# Editing a nanobody against a DUF1254 protein

The target is a DUF1254 domain-containing protein from Hyphomicrobiales.

Target sequence: MGIKSVGAGIACLLVSTTWVQAAPRLLSRHGAWGVYSYGADTTRCYVLSVPVSKLPAGVDHGENFVTVSRTPVEEQPEAIMGYRLKPESDINVVIADQRFSMFTQDNKAWLQNAGEDRSMISAMRAGSKMTLFATSWRGTQTQYVYSLMGLSAALQASSACK

Starting nanobody, numbered sequentially along the chain: QVQLVESGGGLVRTGGSLRLSCAASGSLSSLKSVKWYRQAPGLQREWIATILSNGRTRYASSVEGRFTGSRENEETVYLYLNNLEPEDTAVYYCEVKDTKTFESYWGQGTQVTVSS

The two are predicted to dock like this:
């Protein structure tokens, strides 16, 4: 019996696909942000939110998320798009009067170093909304607004994962 | 304001190699990624490579395997052009983006000419 299969488009292994994104557990919710673990591994948590608005209207954006995960030294934000990004593009991020640029690969984006991670997290904790500007592989310019309400509480809760 | 200077272009025979450089008046790591483009006469500018501040690189399919980018230091990035062909003839530009304003800065370009 074949299990798993992830067709084209899945970057991760498994079902099996797997504990792959398909099986996260919601542990708690804080405003617009949920605290999640990877299946049975409750010692590792991340926080996640989805956009409150998506542009252009009337197109299929797929599933879009921003996550903040923990490393031994910092909290690391990641943007995950429901489509492949244009390879030469960046995702531009605006939080109040602060701006960040995330480099892209496939359907994901990150900041380039730990100092930028800390700066963006600080802006996110202090802000009320965050806007991402992206470009799809086909050249469509997209925009996503995320609420930052509850992020600080979610990050606090995630530090207690066991 | 950042000033960028490309250099290292020239005339080379088919199959030859060149090393281009992109040098900045400010630190390139503080400006994040350096992107390379080229433009042949009458064509649109084409993205060919990106060198991130952490040293990771990405390439357009037209040059992958032949061109290699590397970060020399906080102010200089290289692009190695190997196995050059006549269709690689173009003016080569580097671009950096100020992530605080989203403004892009470009050099004046360096000419690469590949003869048969």

All structures and outcomes here come from computer prediction, and none was measured in an experiment.

1. What does K32P/S33Y/K35A/L52Y do to the starting design, our first reference? The binder's Lys32 and Lys35 form salt bridges with the target's Glu116 and Asp90, Ser33 grazes target Gln112, and Leu52 rests against target Phe103 and Gln112. The variant is predicted to bind far worse and has no reliable placement. Removing both salt bridges is a plausible cause, though the new tyrosines could also crowd the interface.

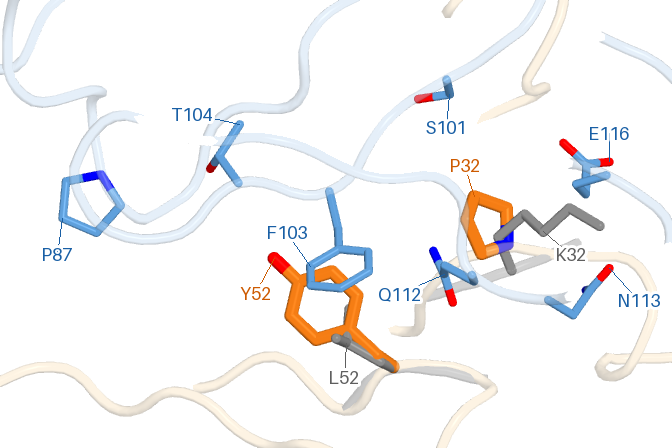
L52Y and K32P overlaid on the reference pose near target Phe103, Gln112 and Glu116, with old side chains gray, new ones orange and target residues blue. Here and below, any dashes link polar atoms that lie close in one sampled model; the discussion ignores those that don't recur across predictions.

2. How does S33T/T99N fare? Ser33, in CDR1, only brushes the target's Gln112, while Thr99, in CDR3, lies against the target's Ser101. Predicted affinity is higher, and this becomes the reference. Thr33 hydrogen-bonds to Gln112, Asn99 stays against Ser101, and the binder's Phe102 gains contact with target Phe100. Threonine's methyl group may help orient its hydroxyl, but either edit could be responsible.

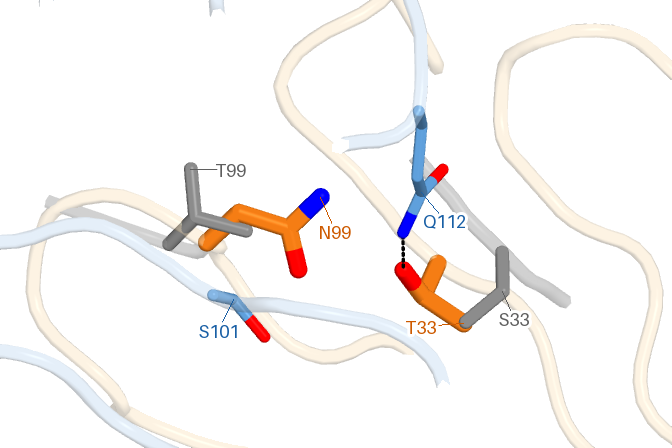
T99N and S33T beside target Ser101 and Gln112.

3. What about L31F/L52V/N99G/F102G? Leu31 skims target Glu116, Leu52 meets target Phe103 and Gln112, and Asn99 meets target Ser101. Phe102 covers a strand surface formed by the target's Asn92, Val94, Arg99 and Phe100. Predicted binding is far weaker, and the complex is uncertain. The glycines probably loosen CDR3 while removing its large aromatic contact, although the other edits may contribute.

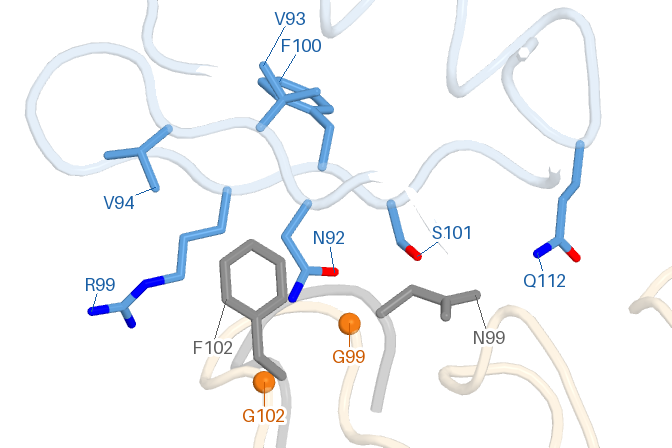
F102G and N99G overlaid on the reference pose at target Asn92, Val94, Arg99, Phe100 and Ser101.

4. Where does T33H/K97T lead? Thr33 hydrogen-bonds to target Gln112. Lys97, in CDR3, pairs its charge with target Asp90 and hydrogen-bonds to target Asn92 and Ser101. The variant is predicted to bind much worse, with no dependable pose. A short, neutral threonine is unlikely to replace lysine's network, and histidine may fit poorly at 33.

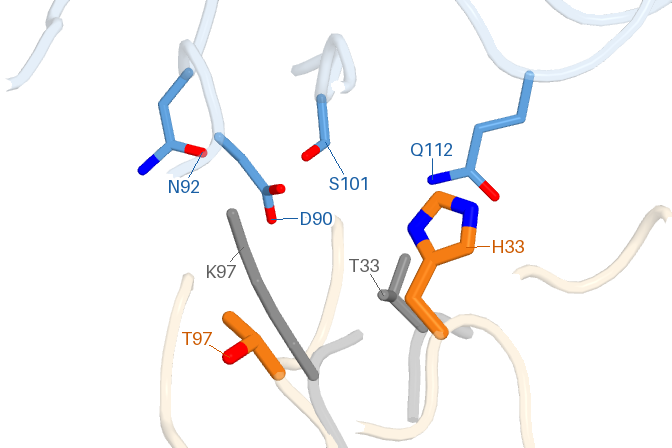
K97T and T33H overlaid on the reference pose with target Asp90, Asn92, Ser101 and Gln112.

5. What happens with S30D/L31W? These CDR1 residues sit at the rim, Ser30 just reaching target Asn113 and Leu31 just reaching target Glu116. Predicted affinity is lower. Neither new side chain keeps a steady contact. Aspartate may be unwelcome near the acidic Glu116, but such faint contacts explain little.

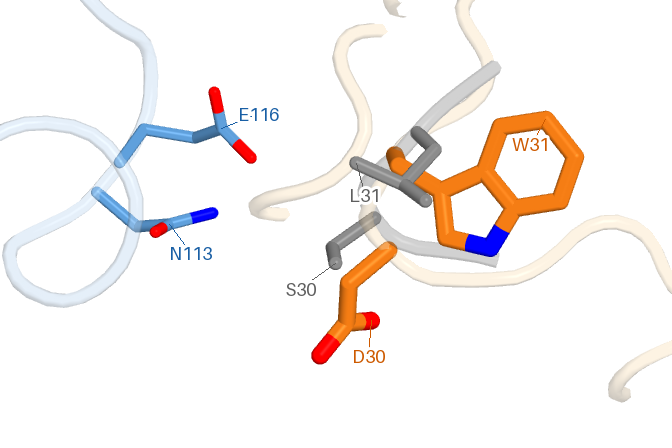
S30D and L31W near target Asn113 and Glu116.

6. How does CDR3 respond to T101A/F102Y? The binder's Thr101 grazes target Arg99, and Phe102 lies across target Asn92, Val94, Arg99 and Phe100. Predicted affinity drops sharply, and no convincing complex emerges. Tyrosine's hydroxyl might be buried without a partner, or threonine might have been supporting the loop's shape.

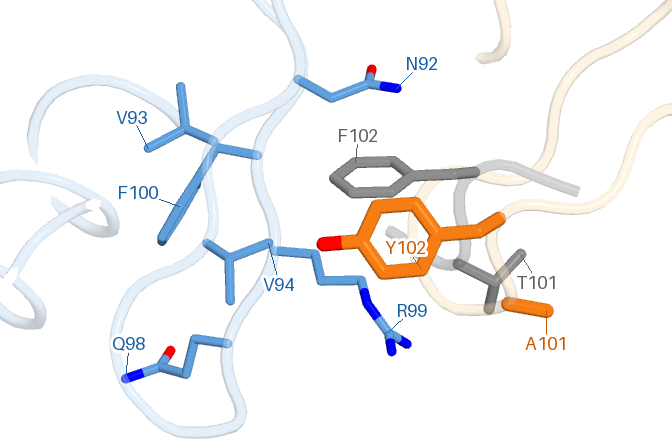
F102Y and T101A overlaid on the reference pose by target Asn92, Val94, Arg99 and Phe100.

7. What follows from T33I/R58S? Thr33 bonds to target Gln112. Arg58, in CDR2, leans on target Pro87 and hydrogen-bonds to the backbone of both Pro87 and Thr104. This pair is predicted to bind far worse, leaving the binder's placement unclear. Isoleucine has no hydroxyl to offer Gln112, and serine may be too short to cover the surface that arginine reached.

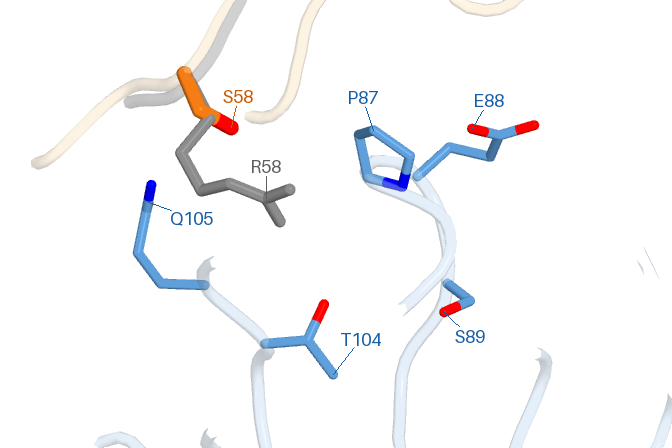
R58S overlaid on the reference pose near target Pro87, Thr104 and Gln105.

8. Does T33L/F102W change the picture? It replaces the threonine bonded to target Gln112 and the ring lying on target Asn92, Val94, Arg99 and Phe100. Predicted affinity is much lower, without a trustworthy pose. Leucine cannot keep the hydrogen bond and tryptophan needs more room, but this step alone cannot say which matters.

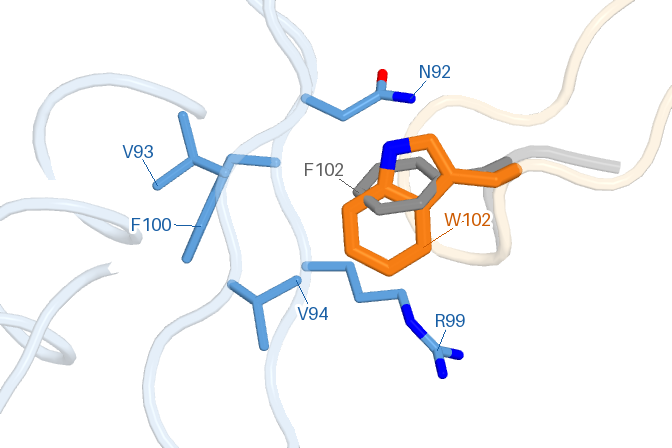
F102W overlaid on the reference pose against target Asn92, Val93, Val94, Arg99 and Phe100.

9. And S30G/L31N/F102W/S104T? Ser30 and Leu31 lightly touch target Asn113 and Glu116, Phe102 occupies the strand surface around target Val94, and the binder's Ser104 has no steady partner. The variant is predicted to bind better and becomes the reference. Trp102 contacts target Asn92, Val93, Val94 and Arg99 and hydrogen-bonds to the backbone of Phe100, while the other edited residues stay peripheral. The binder's Thr101 also gains a backbone hydrogen bond to target Arg99, and Arg58 settles against target Gln105. Tryptophan's broad ring and NH donor offer the likeliest explanation, though it was not tested alone. In hindsight, T33L looks like the problem in step 8.

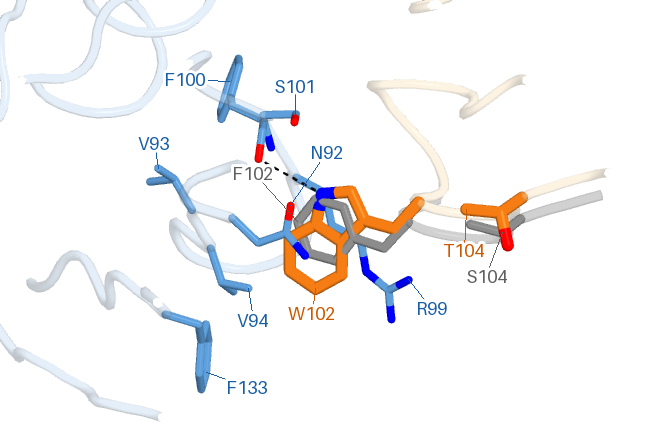
F102W and S104T with target Asn92, Val93, Val94, Arg99, Phe100 and Phe133.

10. What comes of L52T/N54S/N99M/W102T? Leu52 touches target Phe103 and Gln112, and Asn54 rests on Gln112 and bonds to its backbone. Asn99 sits on target Ser101, and Trp102 spans the strand surface. The design is predicted to bind far worse, and its pose is unreliable. Threonine can replace little of tryptophan's surface, which is a likely cost among several simultaneous changes.

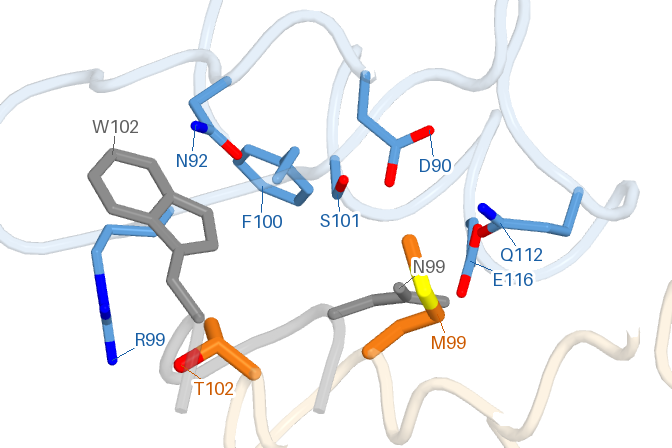
W102T and N99M near target Asn92, Arg99, Phe100, Ser101 and Gln112.

11. What is the effect of K100R/T101W? The binder's Lys100 brushes target Arg99, to which Thr101 bonds through its backbone. Predicted affinity falls. Arg100 remains a glancing contact and Trp101 keeps the backbone bond, so the extra bulk adds no interaction. The contacts do not explain the loss.

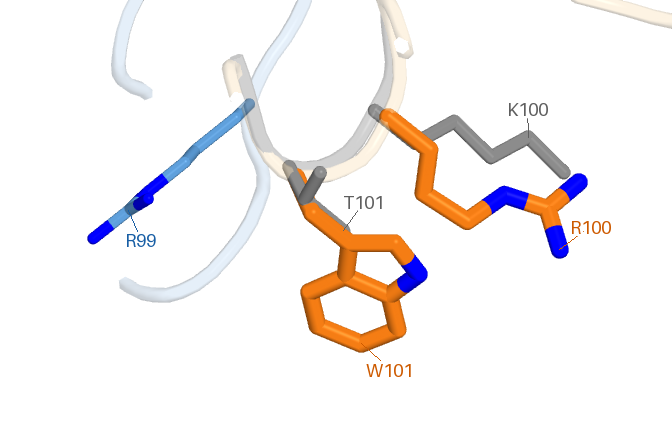
K100R and T101W beside target Arg99.

12. How does L52E/N99A compare? Leu52 lies against target Phe103 and Gln112, and Asn99 against target Ser101. Binding is predicted to be far weaker, with no well-defined complex. Burying a charged glutamate beside a phenyl ring would be costly, and alanine may leave a gap at Ser101.

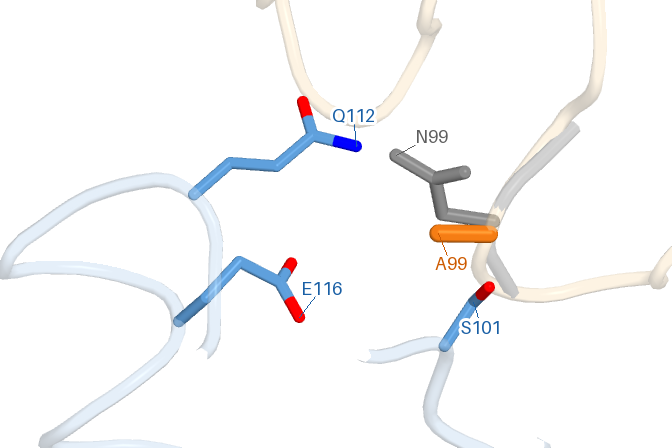
N99A near target Ser101, Gln112 and Glu116.

13. What does N99L/W102F bring? Asn99 touches target Ser101, while Trp102 covers the strands and bonds to the backbone of target Phe100. The variant is predicted to bind worse. Leu99 keeps the Ser101 contact and adds a backbone hydrogen bond, and the binder's Lys100 gains a salt bridge with target Glu116. Phe102, however, lacks tryptophan's hydrogen bond and its reach to target Val93. Those losses may outweigh the gains, which would agree with step 9.

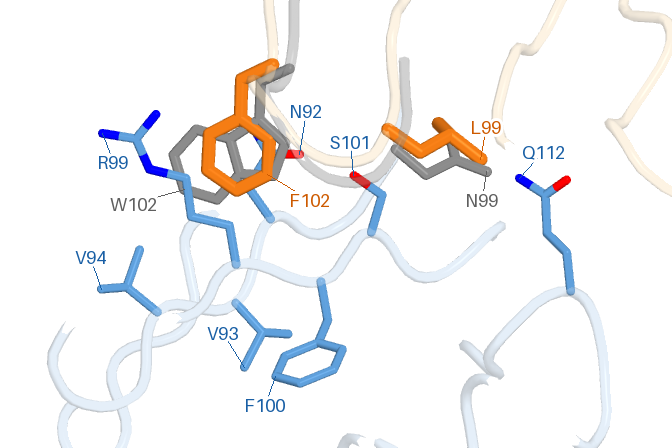
W102F and N99L with target Asn92, Val93, Val94, Phe100 and Ser101.

14. How does CDR2 take L52A/N54K? Leu52 contacts target Phe103 and Gln112, and Asn54 bonds to the backbone of Gln112. Predicted affinity is about the same, so the reference stays. Ala52 still touches both partners, but Lys54 has no steady contact, and the binder's Thr33 and Ser53 lose their bonds to Gln112. New backbone bonds, from binder Gly30 to target Gln112 and Asn113 and from binder Lys32 to Gln112, may compensate. Leucine's full bulk is evidently dispensable in this setting.

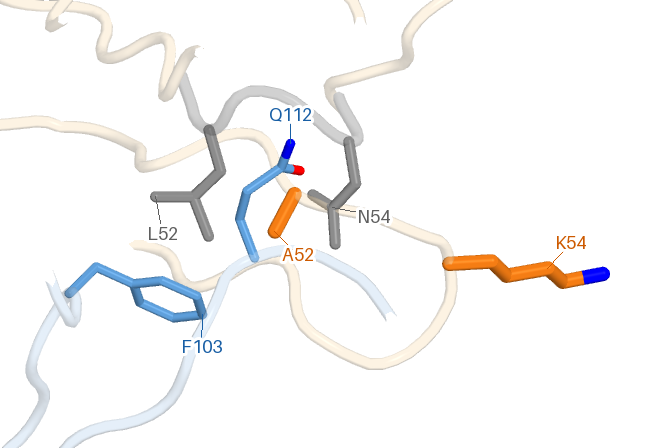
L52A and N54K beside target Phe103 and Gln112.

15. What results from N54R/K97H? Asn54 engages target Gln112, and Lys97 links target Asp90, Asn92 and Ser101. Predicted affinity is far lower. Arg54 touches Gln112 and Asn113 and forms a salt bridge with target Asp117, but His97 retains only the bond to Ser101. The binder's Trp102 also loses target Val93, and Ser53 loses its backbone bond to Gln112. Histidine is shorter than lysine and mostly neutral, so the broken Asp90 pairing is a likely cause, which new bonds elsewhere fail to offset.

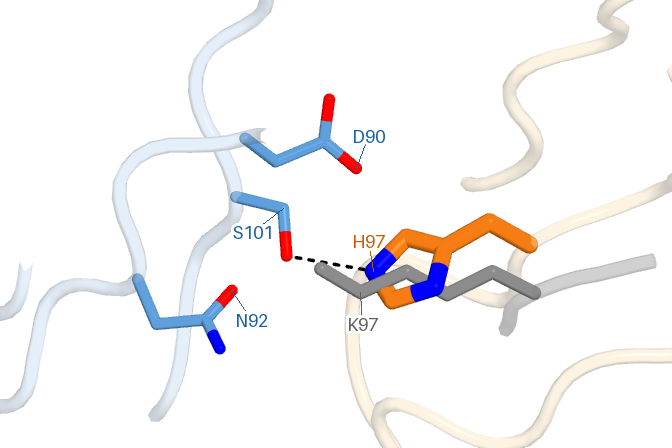
K97H with target Asp90, Asn92 and Ser101.

16. What about K97T/W102S? Lys97 holds target Asp90, Asn92 and Ser101, and Trp102 covers the adjoining surface around target Val93 and Val94. This design is predicted to bind much worse and cannot be placed with confidence. Small hydroxyl side chains presumably replace neither the charge pair nor the aromatic contact.

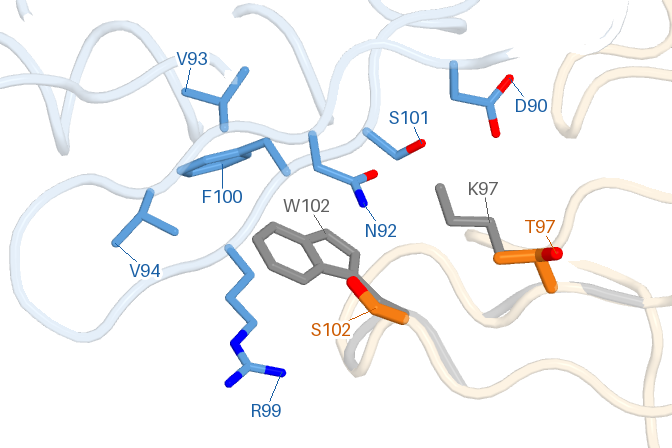
W102S and K97T overlaid on the reference pose at target Asp90, Asn92, Val94, Phe100 and Ser101.

17. Where does N31A/L52Y/N99Q/K100L land? The binder's Asn31 and Lys100 graze target Glu116 and Arg99 respectively, Leu52 meets target Phe103 and Gln112, and Asn99 meets target Ser101. Predicted binding weakens greatly, and the pose is uncertain. Tyrosine at 52 also appeared in step 1 and may be too large there, but both times it came with other edits.

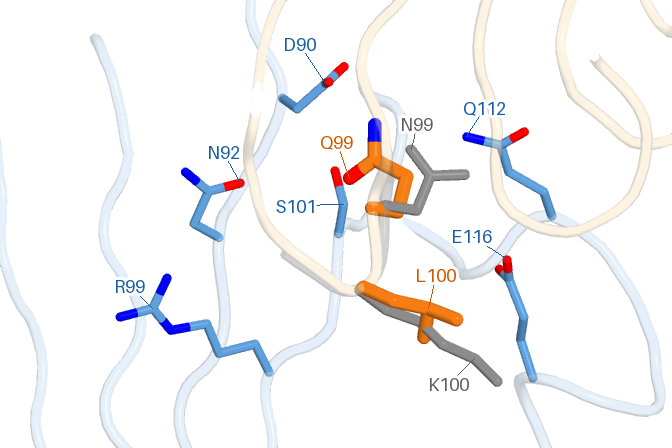
N99Q and K100L overlaid on the reference pose near target Arg99, Ser101 and Glu116.

18. What does R56M/R58Y do? In the reference, Arg56 only skims target Phe103, while Arg58 lies on target Gln105 and bonds to the backbone of target Pro87 and Thr104. The variant is predicted to bind better and becomes the reference. Met56 sits against Phe103, and Tyr58 rests on Gln105 without arginine's hydrogen bonds. Methionine's flexible, nonpolar chain should suit a phenyl ring, and tyrosine may supply coverage that the serine of step 7 could not. The two contributions cannot be separated.

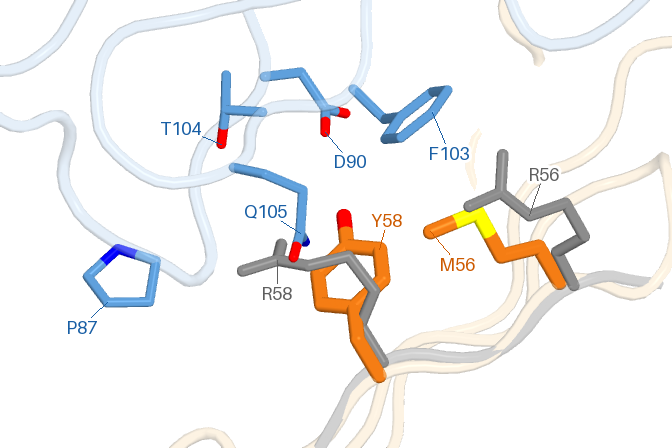
R58Y and R56M with target Pro87, Phe103, Thr104 and Gln105.

The best design overall carries S30G/L31N/S33T/R56M/R58Y/T99N/F102W/S104T, from steps 2, 9 and 18. It is predicted to bind far better than the start, with a confidently modelled interface.

Final sequence: QVQLVESGGGLVRTGGSLRLSCAASGSLSGNKTVKWYRQAPGLQREWIATILSNGMTYYASSVEGRFTGSRENEETVYLYLNNLEPEDTAVYYCEVKDNKTWETYWGQGTQVTVSS

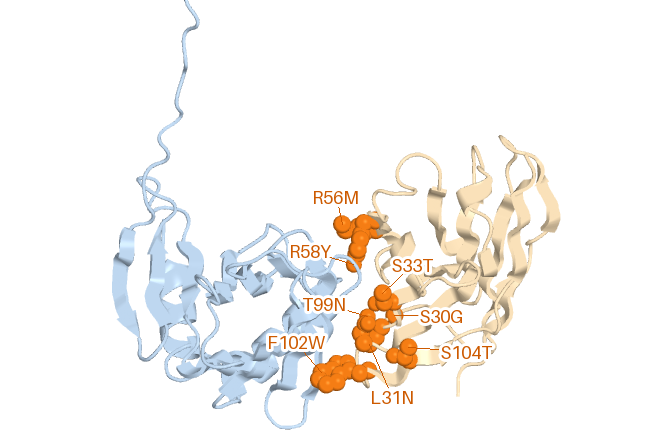
The whole final complex, with the target pale blue, the binder pale orange and side chains that differ from the start as orange spheres.

So what does this target want? The predictions favor a CDR3 that combines charge with a broad aromatic surface. Binder position 97 suits lysine, which reaches target Asp90, Asn92 and Ser101. Position 102 suits tryptophan, which covers target Asn92, Val93, Val94 and Arg99 and bonds to the backbone of Phe100. Between them, the binder's Asn99 rests on target Ser101, and Thr101 bonds through its backbone to target Arg99.

Around target Gln112, the predictions favor compact polar side chains: Thr33, Ser53 and Asn54, although that network can rearrange. Near target Phe103, they favor nonpolar residues, with leucine or alanine at 52 and methionine at 56, alongside Tyr58 on target Gln105. The binder's Lys35 pairs with target Asp90, and Trp47, never edited, lies on the target's Pro87 and Glu88.

The predictions argue against shortening or neutralizing Lys97, shrinking position 102, placing histidine, isoleucine or leucine at 33, and putting tyrosine or glutamate at 52. Added bulk at rim positions 31 and 101 also brought no predicted benefit. Since every step combined edits, these preferences are inferences from patterns across variants.